Reshaping a minibinder against a bacterial integrase

The starting design is a 69-residue minibinder that lays two helices against an integrase from an Acidobacteriota bacterium. All structures and binding effects here come from computation rather than measurement.

Target: MKERKSVPRKEKLSKELLRLKKKTSWSWERVCHEFHRVMGHEGPSDTTLFRYAKGKGKRPNVVIERYVREAIRKITVELSEKQKRKA

Starting design: SPEGEPMTLEEVENAIRQVRAQIRADRRKLARAPRGRVAARRSLRNGLAFLRGALADLLRQRDRLRRAQ

Predicted starting complex, target first:
């Protein structure tokens, strides 16, 4: 366990992916599709996203990591905005 | 913060090595995938296209950084 007072490190990509999947209840195929939609171009396969979400010990390369984090950020903003409009 | 900063030459070169390794791994997965798994195979092909495009971008970025030195 890391020190609590230190500057927070970025959350592991696996945790961000699993949080998104739990919040949306999307299949990995749909997660992949929504990522392509918000990013405007192709990205990692649903199989690759599944493997990263399982945290199988390998750190994603920076290209995959940046794409996925940005896609999650965009989707999170969209979901938050939709929630505000219904409230 | 590394996320908010431009990549160094060393980071770009490391990313190139890792992307090439991922391409090799994903090509093996595609070769092993049963031909009846059409959606899975398409997803792998699309992911490979992404990685190849990213590799091209990384190579251009590496060349830019080398010229800036």
């Amino acid at each position: 366990m890391k020190e609590r007072k230190s500057v927070p490190r970025k959350e592991k990509l696996s945790k961000e992916l699993l949080r998104l999947k739990k919040k949306t209840s999307w299949s990995w195929e749909r997660v992949c599709h929504e990522f392509h939609r918000v990013m405007g171009h192709e990205g990692p396969s649903d199989t690759t996203l599944f493997r990263y979400a399982k945290g199988k010990g390998k750190r994603p390369n920076v290209v995959i990591e940046r794409y996925v984090r940005e896609a999650i950020r965009k989707i999170t903003v969209e979901l938050s905005e939709k929630q505000k409009r219904k409230a | 913060s590394p996320e908010g900063e431009p990549m160094t030459l060393e980071e770009v070169e490391n990313a190139i090595r890792q992307v090439r390794a991922q391409i090799r791994a994903d090509r093996r997965k595609l070769a092993r995938a049963p031909r009846g798994r059409v959606a899975a195979r398409r997803s792998l092909r699309n992911g490979l296209a992404f990685l190849r495009g990213a590799l091209a971008d990384l190579l251009r970025q590496r060349d830019r950084l080398r010229r800036a030195q």

The binder's second helix sets F50, L51, A54 and L58 against a patch around target V63, I64 and Y67, with F50 also reaching the target's E42–P44 loop. Binder N46 touches target E42, and binder S43 hydrogen-bonds to target D46. On the first helix, Q18 meets target N61, V19 meets target V63, and K29 sits near the like-charged target R51. Each trial modifies the incumbent, the best design so far, and is compared with it.

Q: What does V to T at position 19, in the first helix, do?

A: The design is predicted to bind much more tightly. Binder V19 rested against target V63, whereas T19 hydrogen-bonds to target N61. Threonine probably suits this spot because it keeps valine's compact shape while offering a hydroxyl to a polar neighbor. This becomes the incumbent.

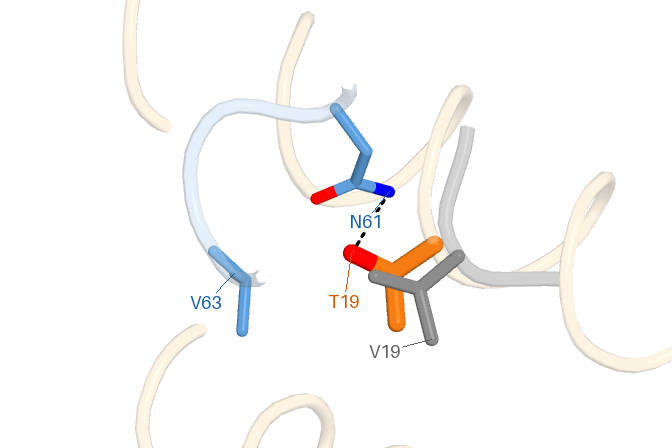
V to T at position 19 beside target N61 and V63, with the old side chain gray, the new one orange and target residues blue. In every panel, a dashed line is a polar contact in that particular model; some don't hold up in repeat predictions, and the text doesn't count them.

Q: How about E to Y at position 3 with S to D at position 43?

A: Predicted binding is about the same. In the binder's opening loop, Y3 gains contact with target M39, R66, Y67 and E70. Binder D43, however, loses serine's hydrogen bonds to target D46. Gain and loss may cancel, and neither swap is kept.

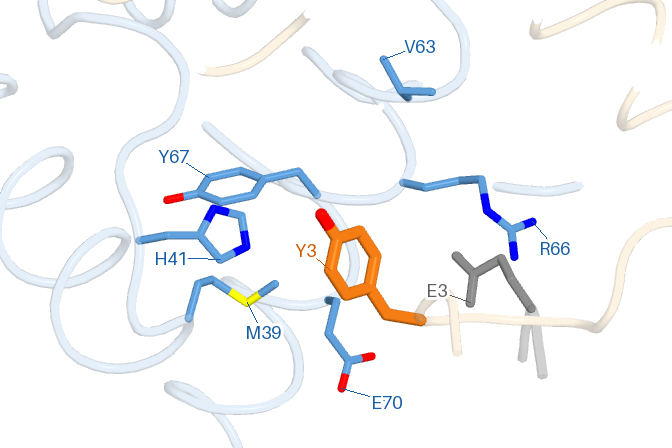
E to Y at position 3 with target M39, R66, Y67 and E70, the old binder overlaid on the new pose.

Q: What follows from E to K at position 11 and D to L at position 26?

A: The pair is expected to hurt badly. Binder D26 only grazed target T48 and R51, and neither new residue finds a steady partner. The binder adopts a different pose, perhaps because both swaps remove negative charge from the first helix.

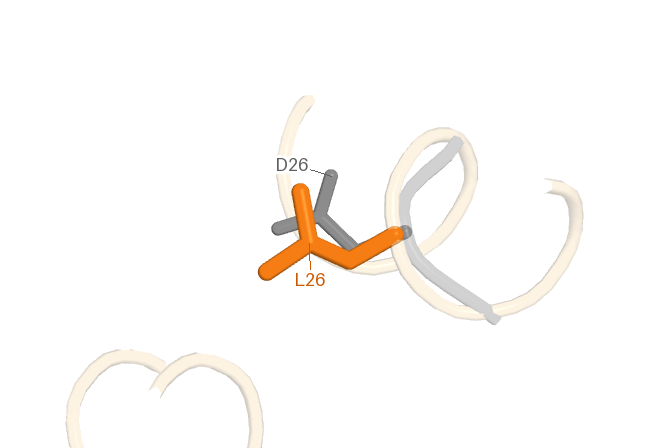
D to L at position 26, the old binder overlaid on the new pose, with no target residue close enough to draw.

Q: And S to A at position 43 with F to Y at position 50?

A: Binding becomes far less likely, by the model, which cannot place the binder reliably. Alanine lacks the hydroxyl that binder S43 offered target D46, while tyrosine adds one where F50 nestled among target P44, V63, I64 and Y67. Either could be responsible.

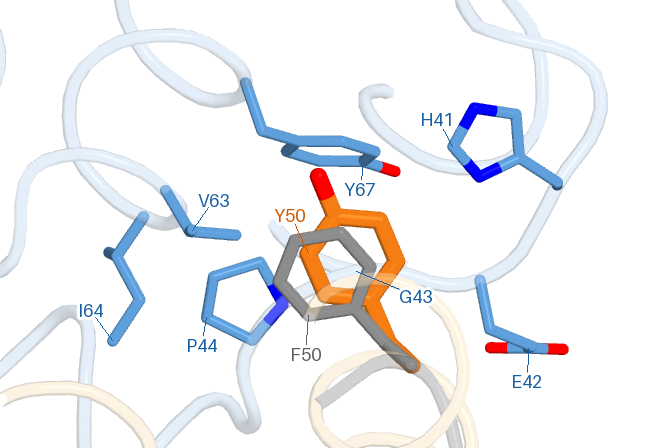
F to Y at position 50, overlaid on the earlier pose with target P44, V63, I64 and Y67.

Q: What about D to N at position 26?

A: This is expected to hurt a great deal, leaving the pose uncertain. Asparagine is about aspartate's size but neutral. With the earlier leucine result, this suggests that binder D26's charge matters near the positive target R51, however light the contact.

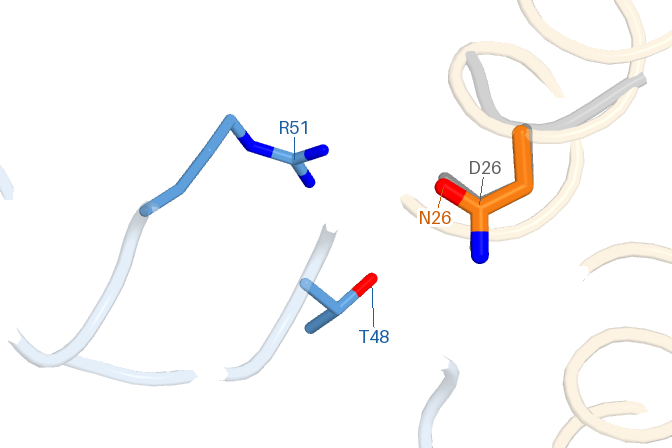
D to N at position 26, overlaid on the earlier pose with target T48 and R51.

Q: How do Q to K at position 18 and F to Q at position 50 fare?

A: The variant is much less likely to bind, by the model, and has no dependable placement. Binder Q18 lay against target N61, and F50 covered a largely nonpolar patch. Losing that ring is a plausible cause, but the added positive charge could contribute.

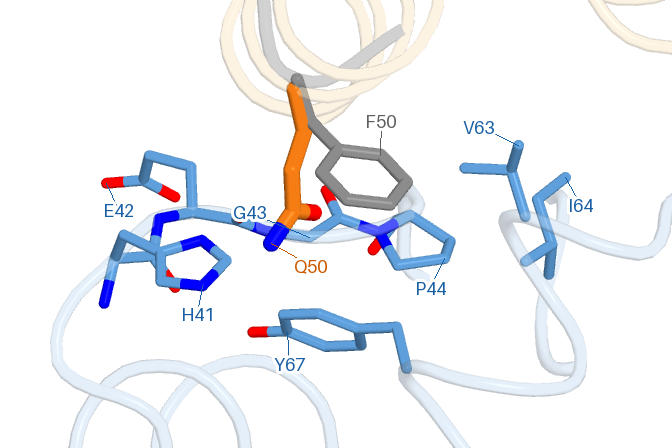
F to Q at position 50, overlaid on the earlier pose with target P44, V63, I64 and Y67.

Q: What comes of Q to D at position 22 with L to I at position 44?

A: The design is predicted to bind more weakly. Binder Q22 touched target I64; D22 instead forms a salt bridge with target R51 and a hydrogen bond to target Y52. Binder I44 loses leucine's faint contact with target S45. The pose shifts and binder S43 lets go of target D46, so the new bonds may cost more than they return.

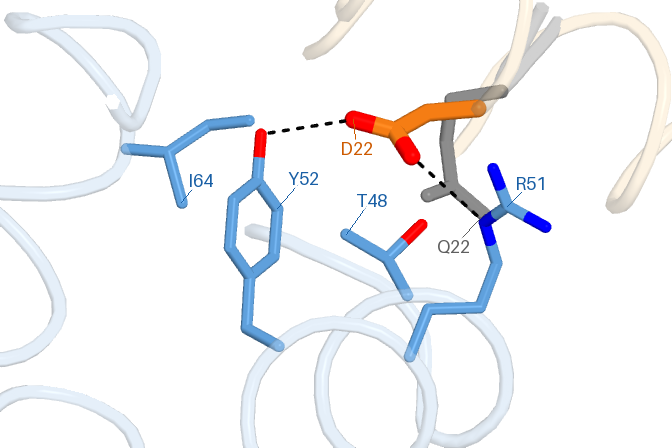
Q to D at position 22 with target T48, R51, Y52 and I64, the old binder overlaid on the new pose.

Q: What does S to D at position 43 do alone?

A: It is expected to hurt severely. Binder S43's hydrogen bonds to target D46 give way to two negative charges side by side, which probably repel. In hindsight, Y3 may have offset this cost earlier.

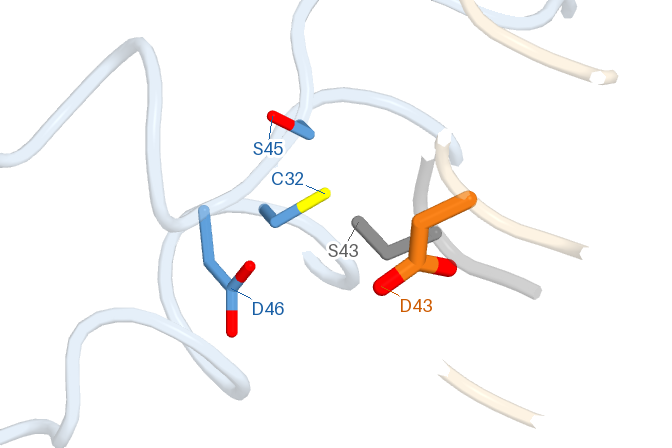
S to D at position 43 with target C32, S45 and D46.

Q: And A to P at position 15?

A: Predicted binding is far weaker, although binder P15 makes fuller contact with target V62 than alanine did. Proline cannot donate a backbone hydrogen bond, so it may distort the first helix.

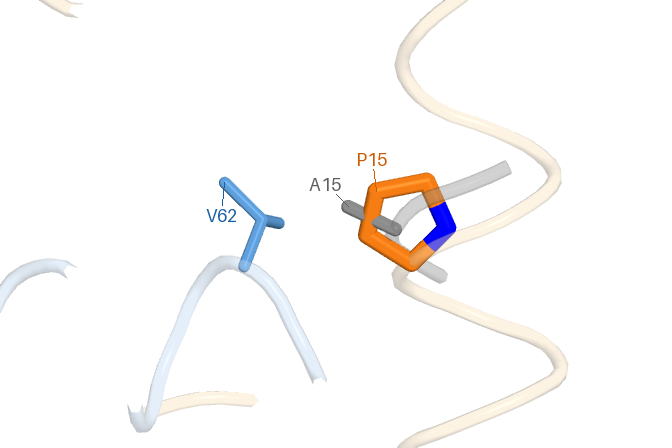
A to P at position 15 beside target V62.

Q: What happens with A to K at position 39?

A: Expected binding hardly changes. Both side chains, on the second helix, merely brush target E29, and no salt bridge appears despite the opposite charges. The incumbent stays.

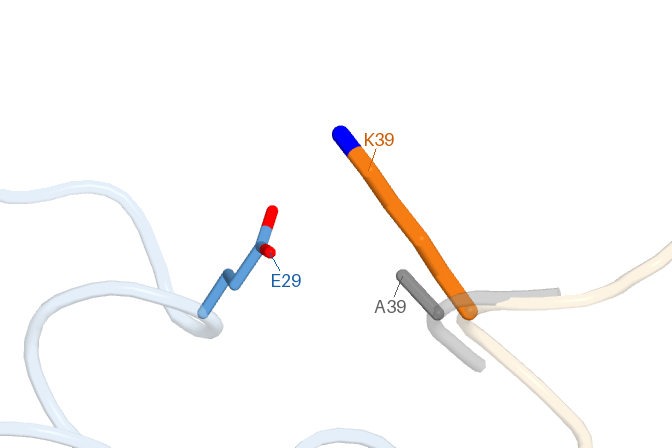
A to K at position 39 near target E29.

Q: How does T to E at position 19 fare?

A: The model finds binding far less likely and settles on no clear pose. Binder T19 hydrogen-bonded to target N61. Glutamate is longer and charged, probably a poor fit beside target V63 and I64, where both valine and threonine could sit.

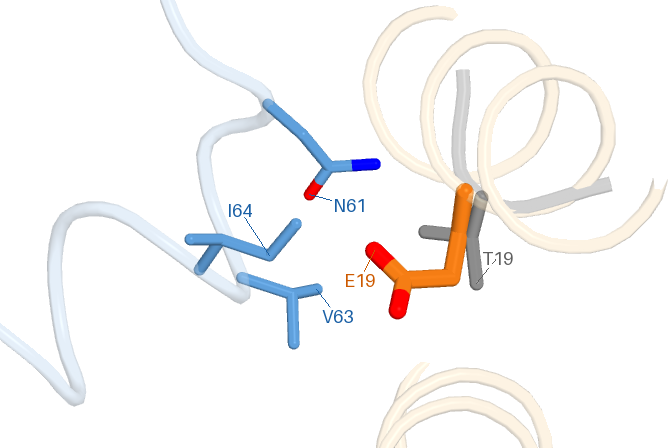
T to E at position 19, overlaid on the earlier pose with target N61, V63 and I64.

Q: What about N to Q at position 46?

A: The swap is expected to help, and it joins the incumbent. Binder Q46 lies against target E42 just as asparagine did, while binder F50 loses contact with target V63. The longer amide may reach the target loop more comfortably, but the contacts do not explain the gain.

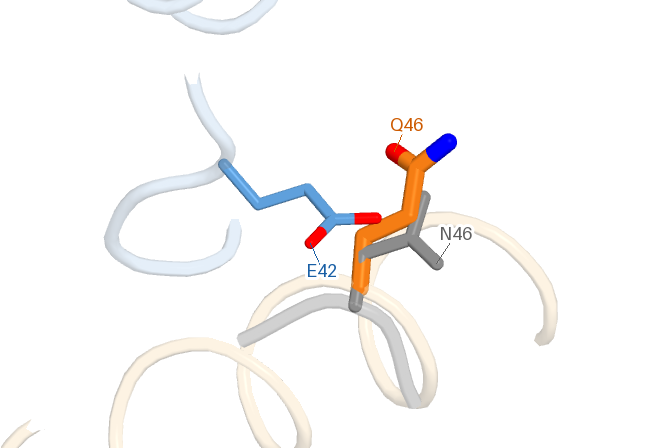
N to Q at position 46 beside target E42.

Q: And Q to I at position 22 with L to F at position 44?

A: Together they are predicted to weaken binding sharply. Binder Q22 skimmed target T48, R51 and I64; I22 leans on target N61, which binder Q18 no longer touches. Binder F44 has no steady partner. A hydrophobic group may disturb the polar setting of target N61, though neither swap is isolated.

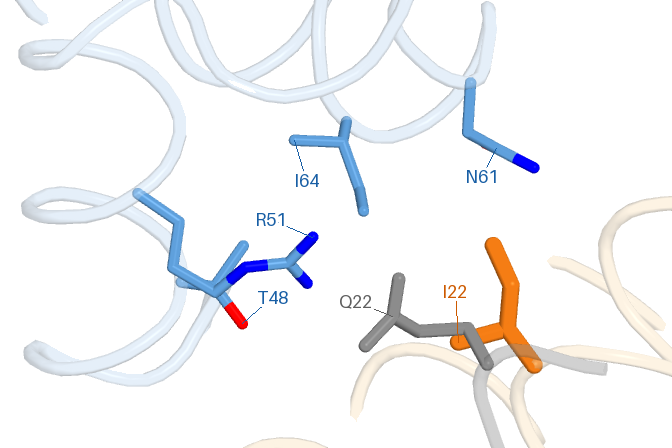
Q to I at position 22 with target T48, R51, N61 and I64.

Q: What does G to E at position 4 do?

A: The design is about as likely to bind as before, by the model. Binder G4 was only just in reach of target R66, and E4 makes no lasting contact, so this loop position seems peripheral. The swap is dropped.

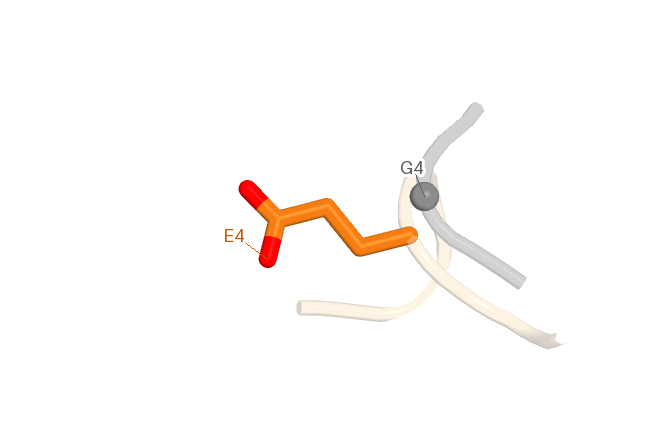
G to E at position 4, with no target residue close enough to draw.

Q: What comes of S to D at position 43 with G to D at position 47?

A: The pair is predicted to bind more tightly and is carried forward. Where glycine offered little, binder D47 hydrogen-bonds to target S45 and T48. Binder D43 trades serine's bonds to target D46 for one to target T47, though the like charges remain close. Binder Q46 now bonds to the backbone of target G43 and P44.

Aspartates suit the start of a target helix like this one, where hydroxyls and backbone amides can donate hydrogen bonds. That network may outweigh the repulsion that seemed costly earlier, but D47 is never tried alone.

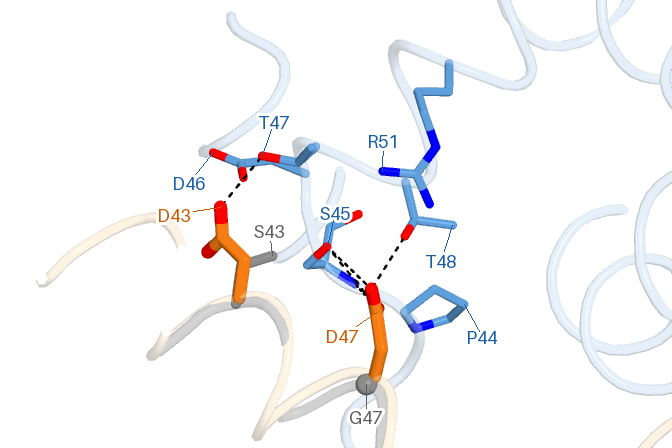
S to D at position 43 and G to D at position 47 with target S45, D46, T47 and T48, the old binder overlaid on the new pose.

Q: How about Q to S at position 46 with D to I at position 47?

A: This is expected to hurt greatly. Binder S46 loses glutamine's bonds to the target loop, probably for lack of reach, and the I47 side chain cannot hydrogen-bond to target S45 or T48. Binder D43 also loses its bond to target T47, suggesting that these three positions support one another.

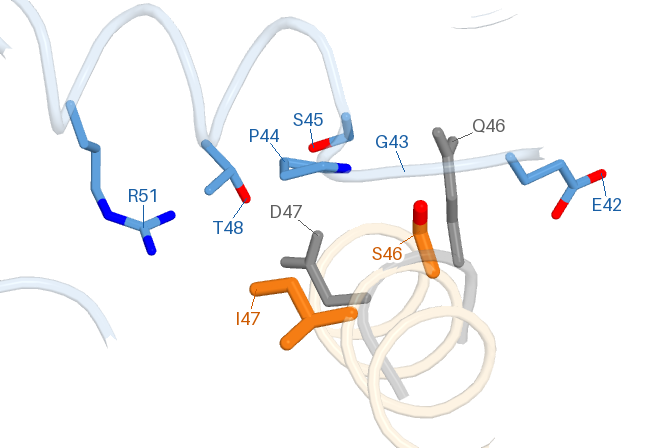
Q to S at position 46 and D to I at position 47 with target G43, P44, S45 and T48.

Q: And L to P at position 51?

A: Binding is predicted to be much weaker. Binder L51's contact with target I64 disappears, as does binder F50's with target P44. Proline likely both removes a hydrophobic support and bends the second helix.

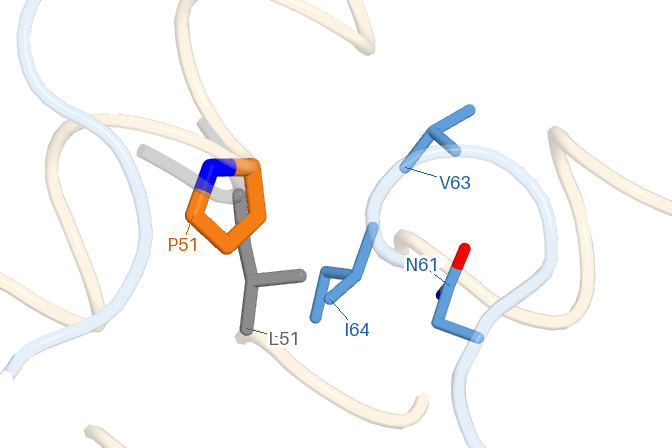
L to P at position 51 with target N61, V63 and I64.

The best design overall carries V to T at position 19, S to D at position 43, N to Q at position 46 and G to D at position 47. It is predicted to bind far more tightly than the start, with a confidently modelled interface.

Final design: SPEGEPMTLEEVENAIRQTRAQIRADRRKLARAPRGRVAARRDLRQDLAFLRGALADLLRQRDRLRRAQ

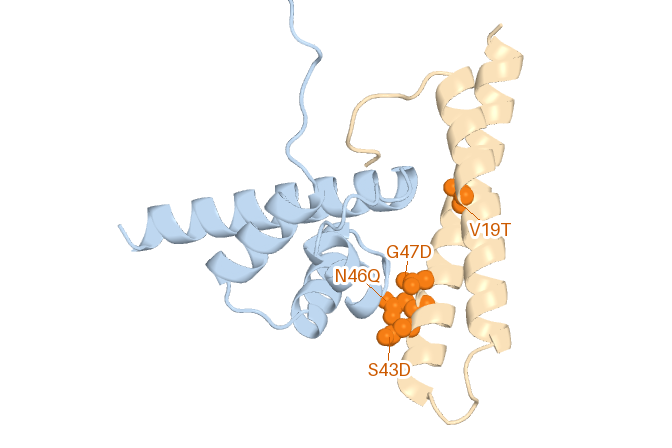
The final complex, with the target pale blue, the binder pale orange and side chains that differ from the start as orange spheres.

The predictions favor a hydrophobic center with polar contacts on either side. Binder F50, L51, A54 and L58 cover the patch around target V63, I64 and Y67, though the last two go untested. On one side, target N61 favors a small hydrogen-bonding threonine at binder position 19, with glutamines at 18 and 22 nearby. On the other, the target's E42–T48 stretch favors binder Q46 with aspartates at 43 and 47. Binder position 26 appears to need its negative charge near target R51.

The predictions argue against proline within either helix, glutamate at binder position 19, and aspartate at 43 without a compensating swap. More polar replacements for F50 and hydrophobic ones at 22 or 47 also fare poorly, though only ever alongside another swap.